Target, a WYL domain-containing protein from Methylococcales: MELTDYIASNRAVAEAVCQRLAHEIDKLGLSATVTYPQYEGSSFELIKDPYTGQQNLCCYWFDQHKRHRLGRLQFNSDGSFYAEYDVSQPHPTKKKWFIESVTAWGQADNMKAEAKLLPMAQ

Starting binder, an 87-residue minibinder: GFPPDLEDLEDLSFEELMRLLRDLARELGVPFDYDPDRPSDAARYYSFFRRNYANFSEAQRYLFDLFRYIFRRFRGDFDDDGLRYFQ

The predicted pose of the binder on its target:
């Protein structure tokens, strides 16, 4: 199966994940400078899973100006998916930065999402 | 209460955090024979967590968050297949 076939088969879920992640980011009440995951800005490739050895479609999001990877979405062979997207923010009470890690996961018909504080590496 | 917010673990050493991770994995029935000194194990377990996340309970998802926290804090961030920053 070619990459373009995998992309076409998963397009609706990928678009829904982008919308859900953006929704969860908005709920955080962050500054106006947040870069959102958008389907049109996504990069796709097939990755050999280092645990199973199976090919999985992965979608990546990058900072437009700096080419930093901000997040990823993985489609699993059992029809489930997992996505994470990181938003760097100043810590609310300490003089340092932290990452809000926004995740979305599940099946095409049952998506869940949440945001979690994930401290920066020191 | 348990599980603690990850920020509250800031004072724990790598060894203390790895012991917590291993003990929690055992308590939750998640296979975790990970060797922190072997970079290939990190990639395999990161993939294991991502692959199974949809089937995890809330407590098992916390286990993955703890895994990510430890490796971001002490080994660097994960990139593409979760390998780039391990020794």

The site lay mostly on the target's strands, where aromatic Y82 and W105 sat among charged residues such as R72, E84, D86, E114 and K116, with L117, L118 and P119 forming a hydrophobic stretch. The binder met this surface mainly with helices 3 and 4, while helix 1 reached the target's K94 and K96. All structures and binding outcomes here were computed, not measured.

## Variant 1

E10F/R68F/D81M was predicted to fall far short of the starting design, the current lead. Binder E10 had formed salt bridges with target K94 and K96, while R68 had paired with target E84 and hydrogen-bonded to S101. Phenylalanine can do neither job. D81 had no stable contact, so the other mutations were the likelier culprits, but the variant gave no reliable complex to inspect.

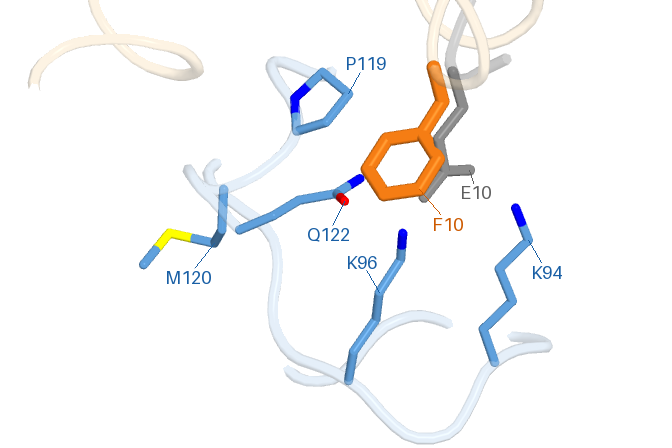
E10F overlaid on the earlier pose near target K94, K96 and P119, with the old side chain gray, the new one orange and target residues blue. Throughout, dashed lines are the polar contacts of just the one model drawn; the text goes by what most predictions agree on, which may be fewer bonds.

## Variant 2

E7D/R44A left the predicted hold on the target about where the current lead had it. In helix 1, the shorter D7 kept the hydrogen bond to target H91 and the salt bridge to K94, and touched F98 instead of L117. In helix 3, A44 only grazed target P50 and Y51, suggesting that the arginine's contact with Y51 had been dispensable.

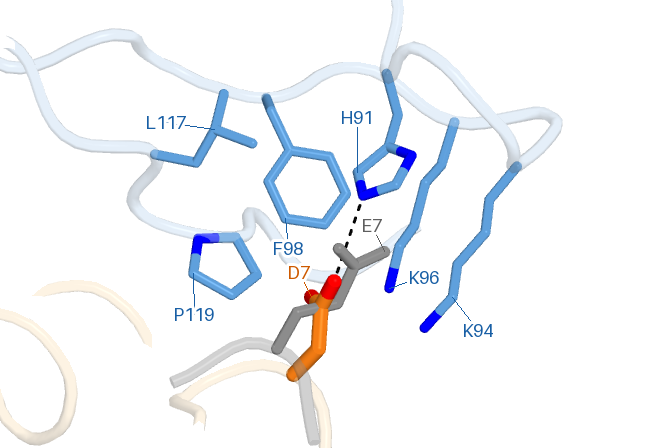
E7D with target H91, K94, F98 and L117.

## Variant 3

Y46E/D65G/D81N did little to the predicted interaction. Binder position 46 traded a hydrogen bond to target E84 for an acid beside an acid. Glycine at 65 gave up a salt bridge to target K116, but also removed a negative charge near E114. N81 picked up target P50, and binder R68 gained a salt bridge to D86. Gains and losses may have cancelled.

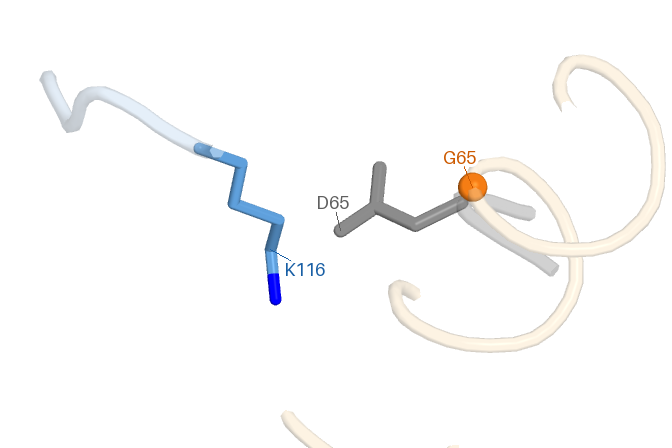
D65G beside target K116.

## Variant 4

The Y53H/R61W variant was expected to bind far less tightly than the current lead. Binder Y53 had rested against target Y82 and W105, and R61 also lay on W105. Histidine is smaller and more polar than tyrosine, and tryptophan replaces a flexible cation with a rigid ring system. Either could have upset this aromatic patch; no dependable pose emerged to tell.

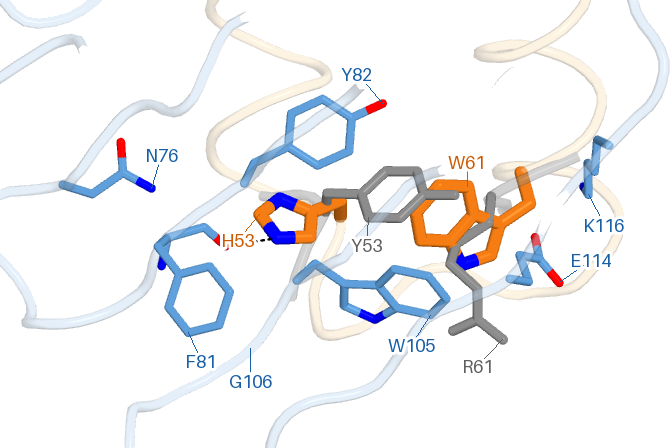
Y53H and R61W around target Y82, W105 and E114.

## Variant 5

E7Q/R61L pushed predicted binding sharply down, leaving no convincing complex. Glutamine removed the charge that binder E7 had paired with target K94, a charge the tolerated aspartate had kept. Leucine removed the guanidinium group that R61 could lay against target W105. A second large drop involving position 61 cast suspicion on it, without clearing E7Q.

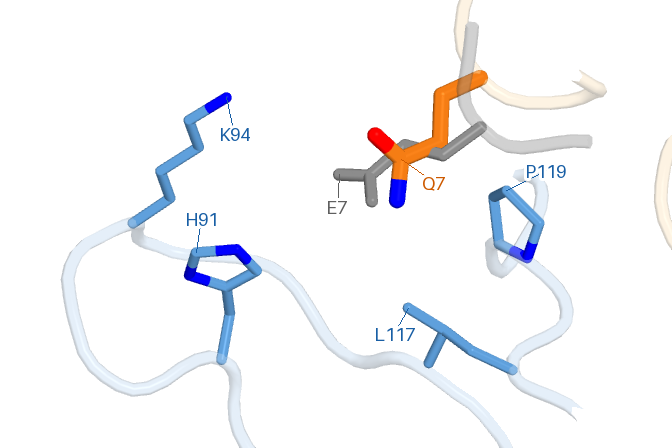
E7Q near target H91, K94 and L117.

## Variant 6

F64L/R73A performed far below the current lead in the prediction. Both sat in helix 4, where F64 had leaned on target Y82 and R73 had only brushed A121. Leucine stays hydrophobic but lacks the broad, flat ring, so I would suspect F64L first. That remained an inference, as the model could not place this binder reliably.

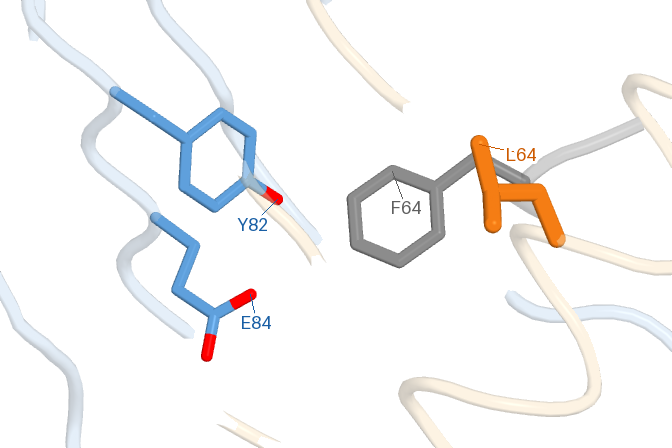
F64L next to target Y82 and E84.

## Variant 7

S47G/R51M left the modelled grip essentially unchanged. Binder G47 lost the serine's hydrogen bond to target D49 and its contact with P50. M51 settled against target Y51, where the arginine had touched T52 and made a backbone hydrogen bond with N76. The binder shifted, bringing its Y46 against target R72. This edge of the site seemed able to accept different arrangements.

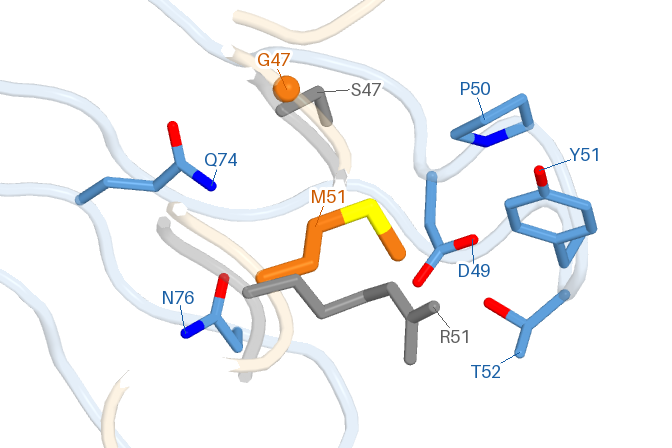
S47G and R51M near target D49, P50, Y51, T52 and N76.

## Variant 8

Y53F/R72N strengthened the predicted interaction and became the current lead. Binder F53 kept the ring against target Y82 and W105 while shedding a hydroxyl, which may have suited these aromatic neighbours. N72 gave up the salt bridge to target D86 and scarcely reached L118, and binder Y46 lost its hydrogen bond to E84. The contacts alone did not explain the gain, but those polar bonds were apparently expendable.

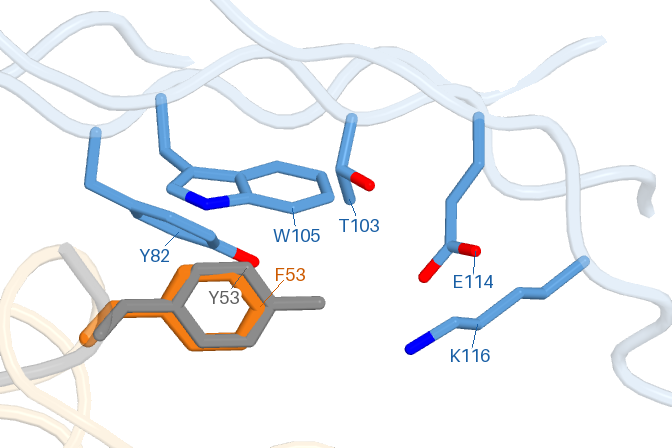
Y53F with target Y82, T103 and W105.

## Variant 9

The D65Y/Y69F/R73Y variant was predicted to bind more tightly than the current lead, and replaced it. Binder D65 had paired with target K116 at the price of sitting near E114. Y65 lay against both and hydrogen-bonded to T103 and E114, plausibly a better match for a patch of mixed charge. F69 stayed on target P119, while Y73 covered P119, M120 and A121.

The binder also moved: its F53 reached target T103, R61 formed a salt bridge with E114, and Y62 met K116, while A54 left G106. No single mutation could claim the gain.

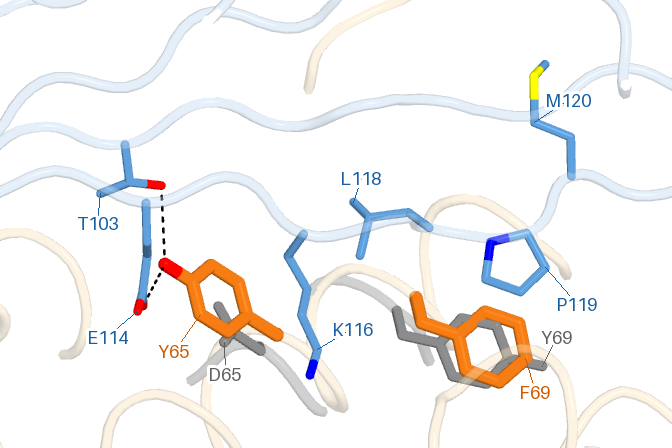
D65Y and Y69F near target T103, E114, K116 and P119.

## Variant 10

R50E/Y65M sent predicted binding steeply downward, with no trustworthy pose. Binder R50 had lain against target R72 and Y82. An acid might look attractive beside that arginine, but it would be shorter and would also approach target E84. Meanwhile, methionine could not reproduce Y65's hydrogen bonds to target T103 and E114. Either mutation could have done the damage.

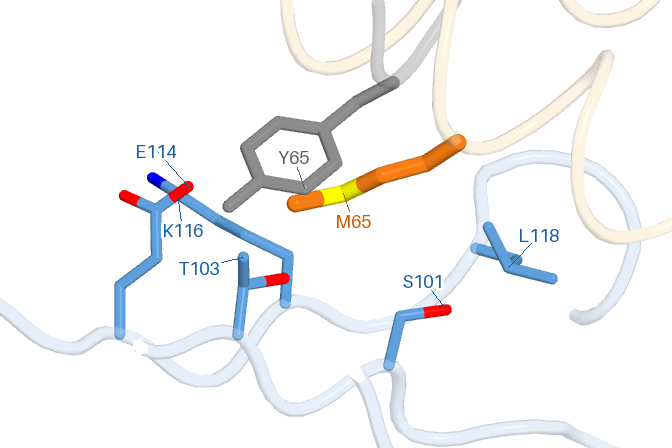
Y65M near target T103, E114 and K116.

## Variant 11

Y65D/F69Y/L83R was predicted to trail the current lead by a wide margin. Binder D65 regained its salt bridge to target K116, but again sat near E114 and lacked the tyrosine's hydrogen bonds. Y69 still touched P119, and loop residue R83 left target R69 for a salt bridge with E45. The pose moved, and binder F53 and Y62 lost T103 and K116, respectively. The result fitted an important role for Y65, though it did not isolate one.

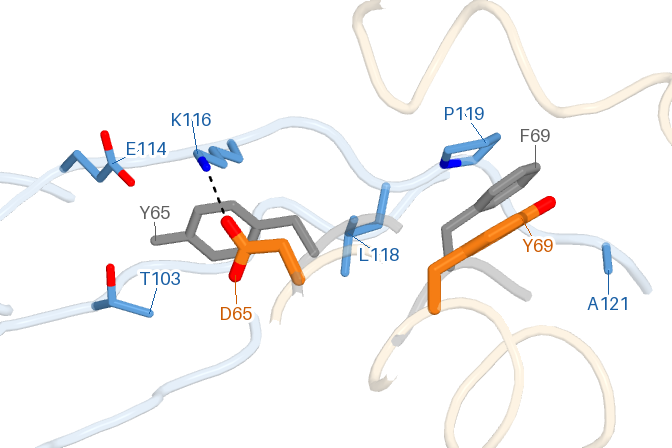
Y65D and F69Y near target T103, E114, K116 and P119.

## Variant 12

Y73R/F86Y kept the computed hold level with the current lead's. Binder R73 touched only A121 of the target's P119–A121 stretch, and loop residue 86 moved from target H68 to K66 and R67. In the shifted pose, binder Y65 gained target L118 while Y62 lost K116. Tyrosine at 73 therefore looked optional, pointing towards positions 65 and 69 for the gain in variant 9.

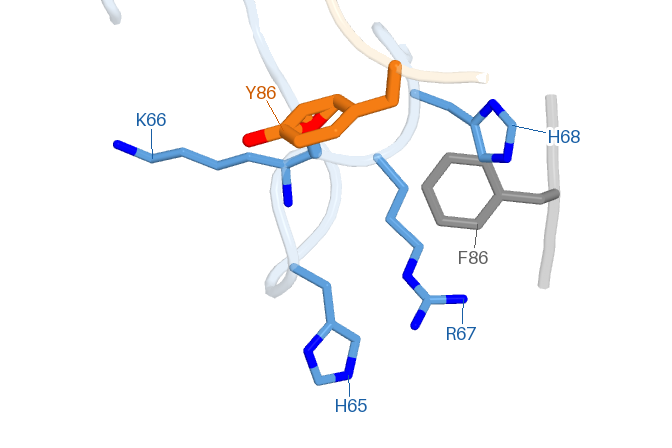
F86Y near target K66, R67 and H68, with the old binder overlaid on the new pose.

## Variant 13

E10Y/N72Y/F86Y weakened the predicted interaction. Binder Y10 only skimmed target K94, K96 and P119, giving up the glutamate's salt bridges, and Y86 had no lasting contact. The pose changed, with binder Y72 hydrogen-bonding to the backbone of target R69 and Y73 reaching D86 and I99, but that was not enough. As in variant 1, a ring had replaced an acid facing lysines, a plausible cost.

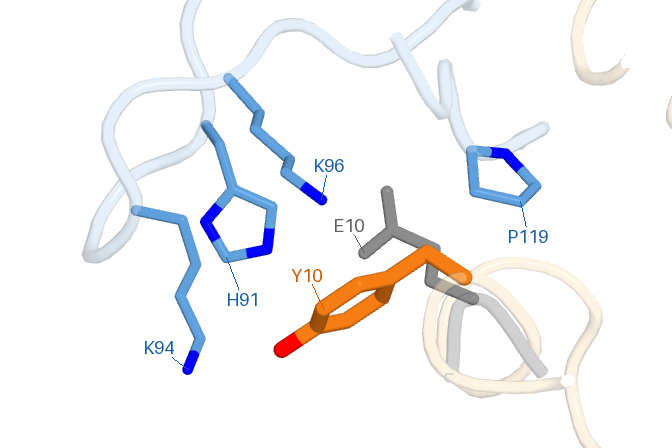
E10Y near target K94, K96 and P119, with the old binder overlaid on the new pose.

## Variant 14

The R61W/D80Y variant was expected to bind much more weakly than the current lead, and yielded no credible complex. Binder R61 by now both lay on target W105 and paired with E114, and tryptophan could not supply the charge. Loop residue D80 had no persistent contact in this lead, making R61W the stronger suspect.

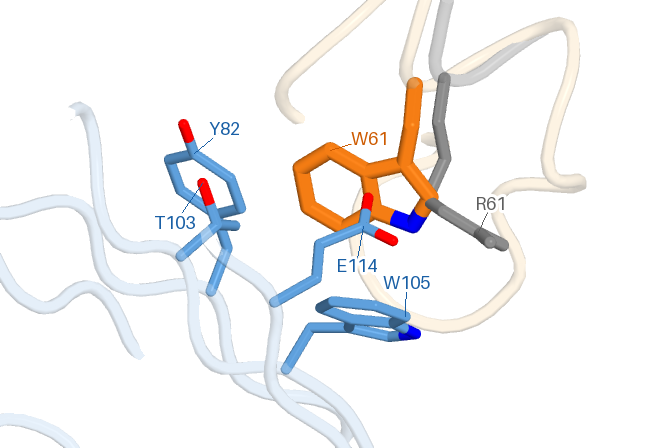
R61W overlaid on the earlier pose near target W105 and E114.

## Variant 15

L6F/L83N moved predicted binding up and became the current lead. In helix 1, F6 kept the leucine's contacts with target K116 and P119 and added L118, so the larger ring may have covered this hydrophobic stretch better. N83 let go of target R69. The binder also repositioned, bringing its R50 to target Q74, R51 to Y51 and N72 to M120, while Y62 left K116. Either mutation may have contributed.

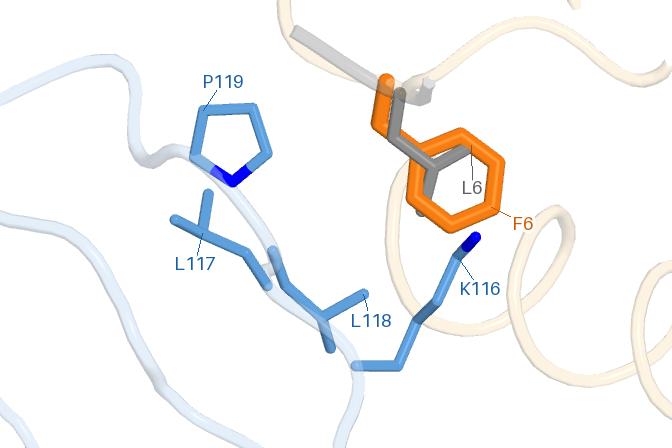
L6F with target K116, L118 and P119.

## Variant 16

L28A/S47K roughly matched the current lead in predicted binding. Position 28, in helix 2, stayed off the interface, and K47 made no regular contact where serine had just grazed target P50. Nearby, binder R51 gained target D49 and N76, and N52 hydrogen-bonded to Y51, while R50 lost Q74 and N72 lost M120. Position 47 again looked permissive.

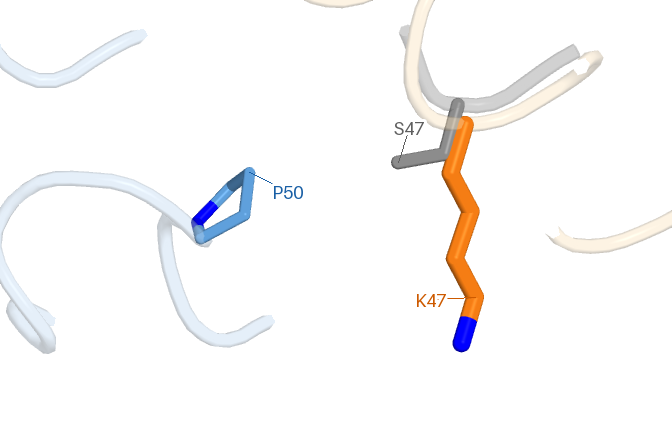
S47K beside target P50.

## Variant 17

F6Y/R50K/A54T left the predicted hold far looser, with no well-defined pose. Each mutation looked modest. Binder Y6 added a hydroxyl near target L118 and P119, and T54 put a branched side chain where alanine had touched W105. K50 kept the charge but lost the flat guanidinium of R50, which had lain among target R72, Q74 and Y82 and paired with E84. Their effects could not be separated.

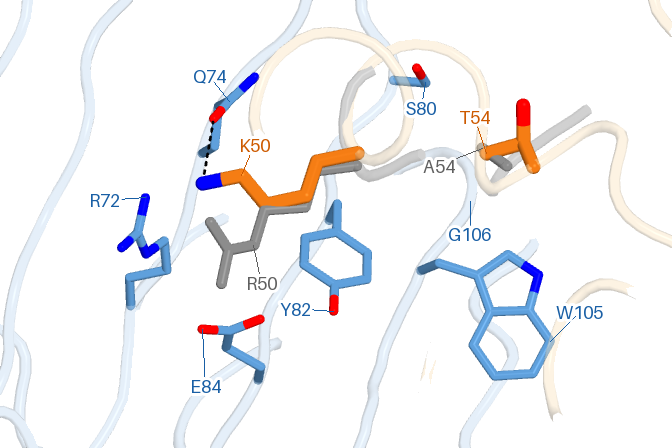
R50K and A54T near target R72, Q74, Y82, E84 and W105.

## Variant 18

L24I/N72F/D81N weakened the modelled interaction relative to the current lead. Binder position 24 stayed away from the target. F72 swapped target M120 for I99 and L118, while binder R68 lost L118, perhaps displaced by the ring. N81 gave up a salt bridge to target R69. D81N had been part of a neutral variant earlier, but the aspartate had no such partner then.

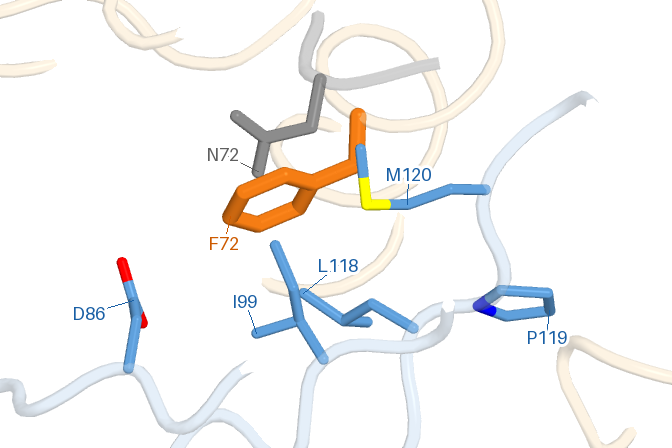
N72F near target I99, L118 and M120.

## The final design

The best design was variant 15, carrying L6F/Y53F/D65Y/Y69F/R72N/R73Y/L83N. It had a confidently modelled interface and was predicted to bind far better than the start.

Final sequence: GFPPDFEDLEDLSFEELMRLLRDLARELGVPFDYDPDRPSDAARYYSFFRRNFANFSEAQRYLFYLFRFIFNYFRGDFDDDGNRYFQ

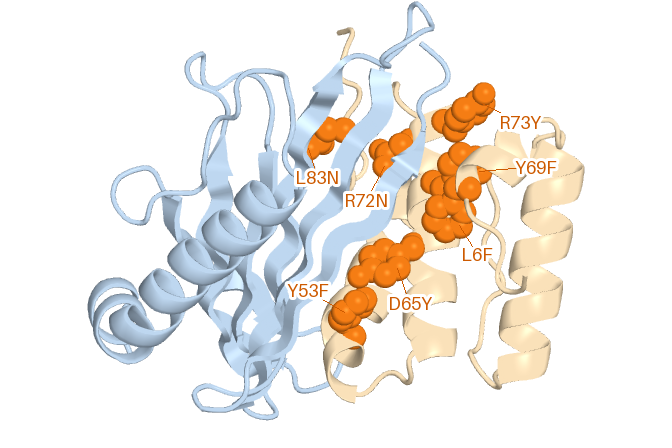
The whole final complex, with the target pale blue, the binder pale orange and side chains that differ from the start as orange spheres.

## What the target wanted

Every variant combined mutations, so these preferences were inferred. The predictions favored hydrophobic rings on the target's aromatic and nonpolar patches: binder F53 and F64 against Y82, with F53 also on W105, and F6 and F69 around P119. A small alanine at 54 sat against W105. At binder position 65 they favored tyrosine, which could lie along target K116 while hydrogen-bonding to T103 and E114.

They also favored keeping binder arginines at 50 (target Y82 and E84), 61 (W105 and E114) and 68 (E84, D86 and S101), along with acids at 7 and 10 near the target's K94 and K96 loop. Binder positions 44, 47, 51 and 73 appeared more forgiving.

The mutations to avoid, on these predictions, were replacing those three arginines, even with lysine at 50, shrinking the rings at 53 or 64, removing Y65 once it was in place, and putting aromatics at 10 or 72. An extra salt bridge or hydrophobic contact did not by itself make a design better.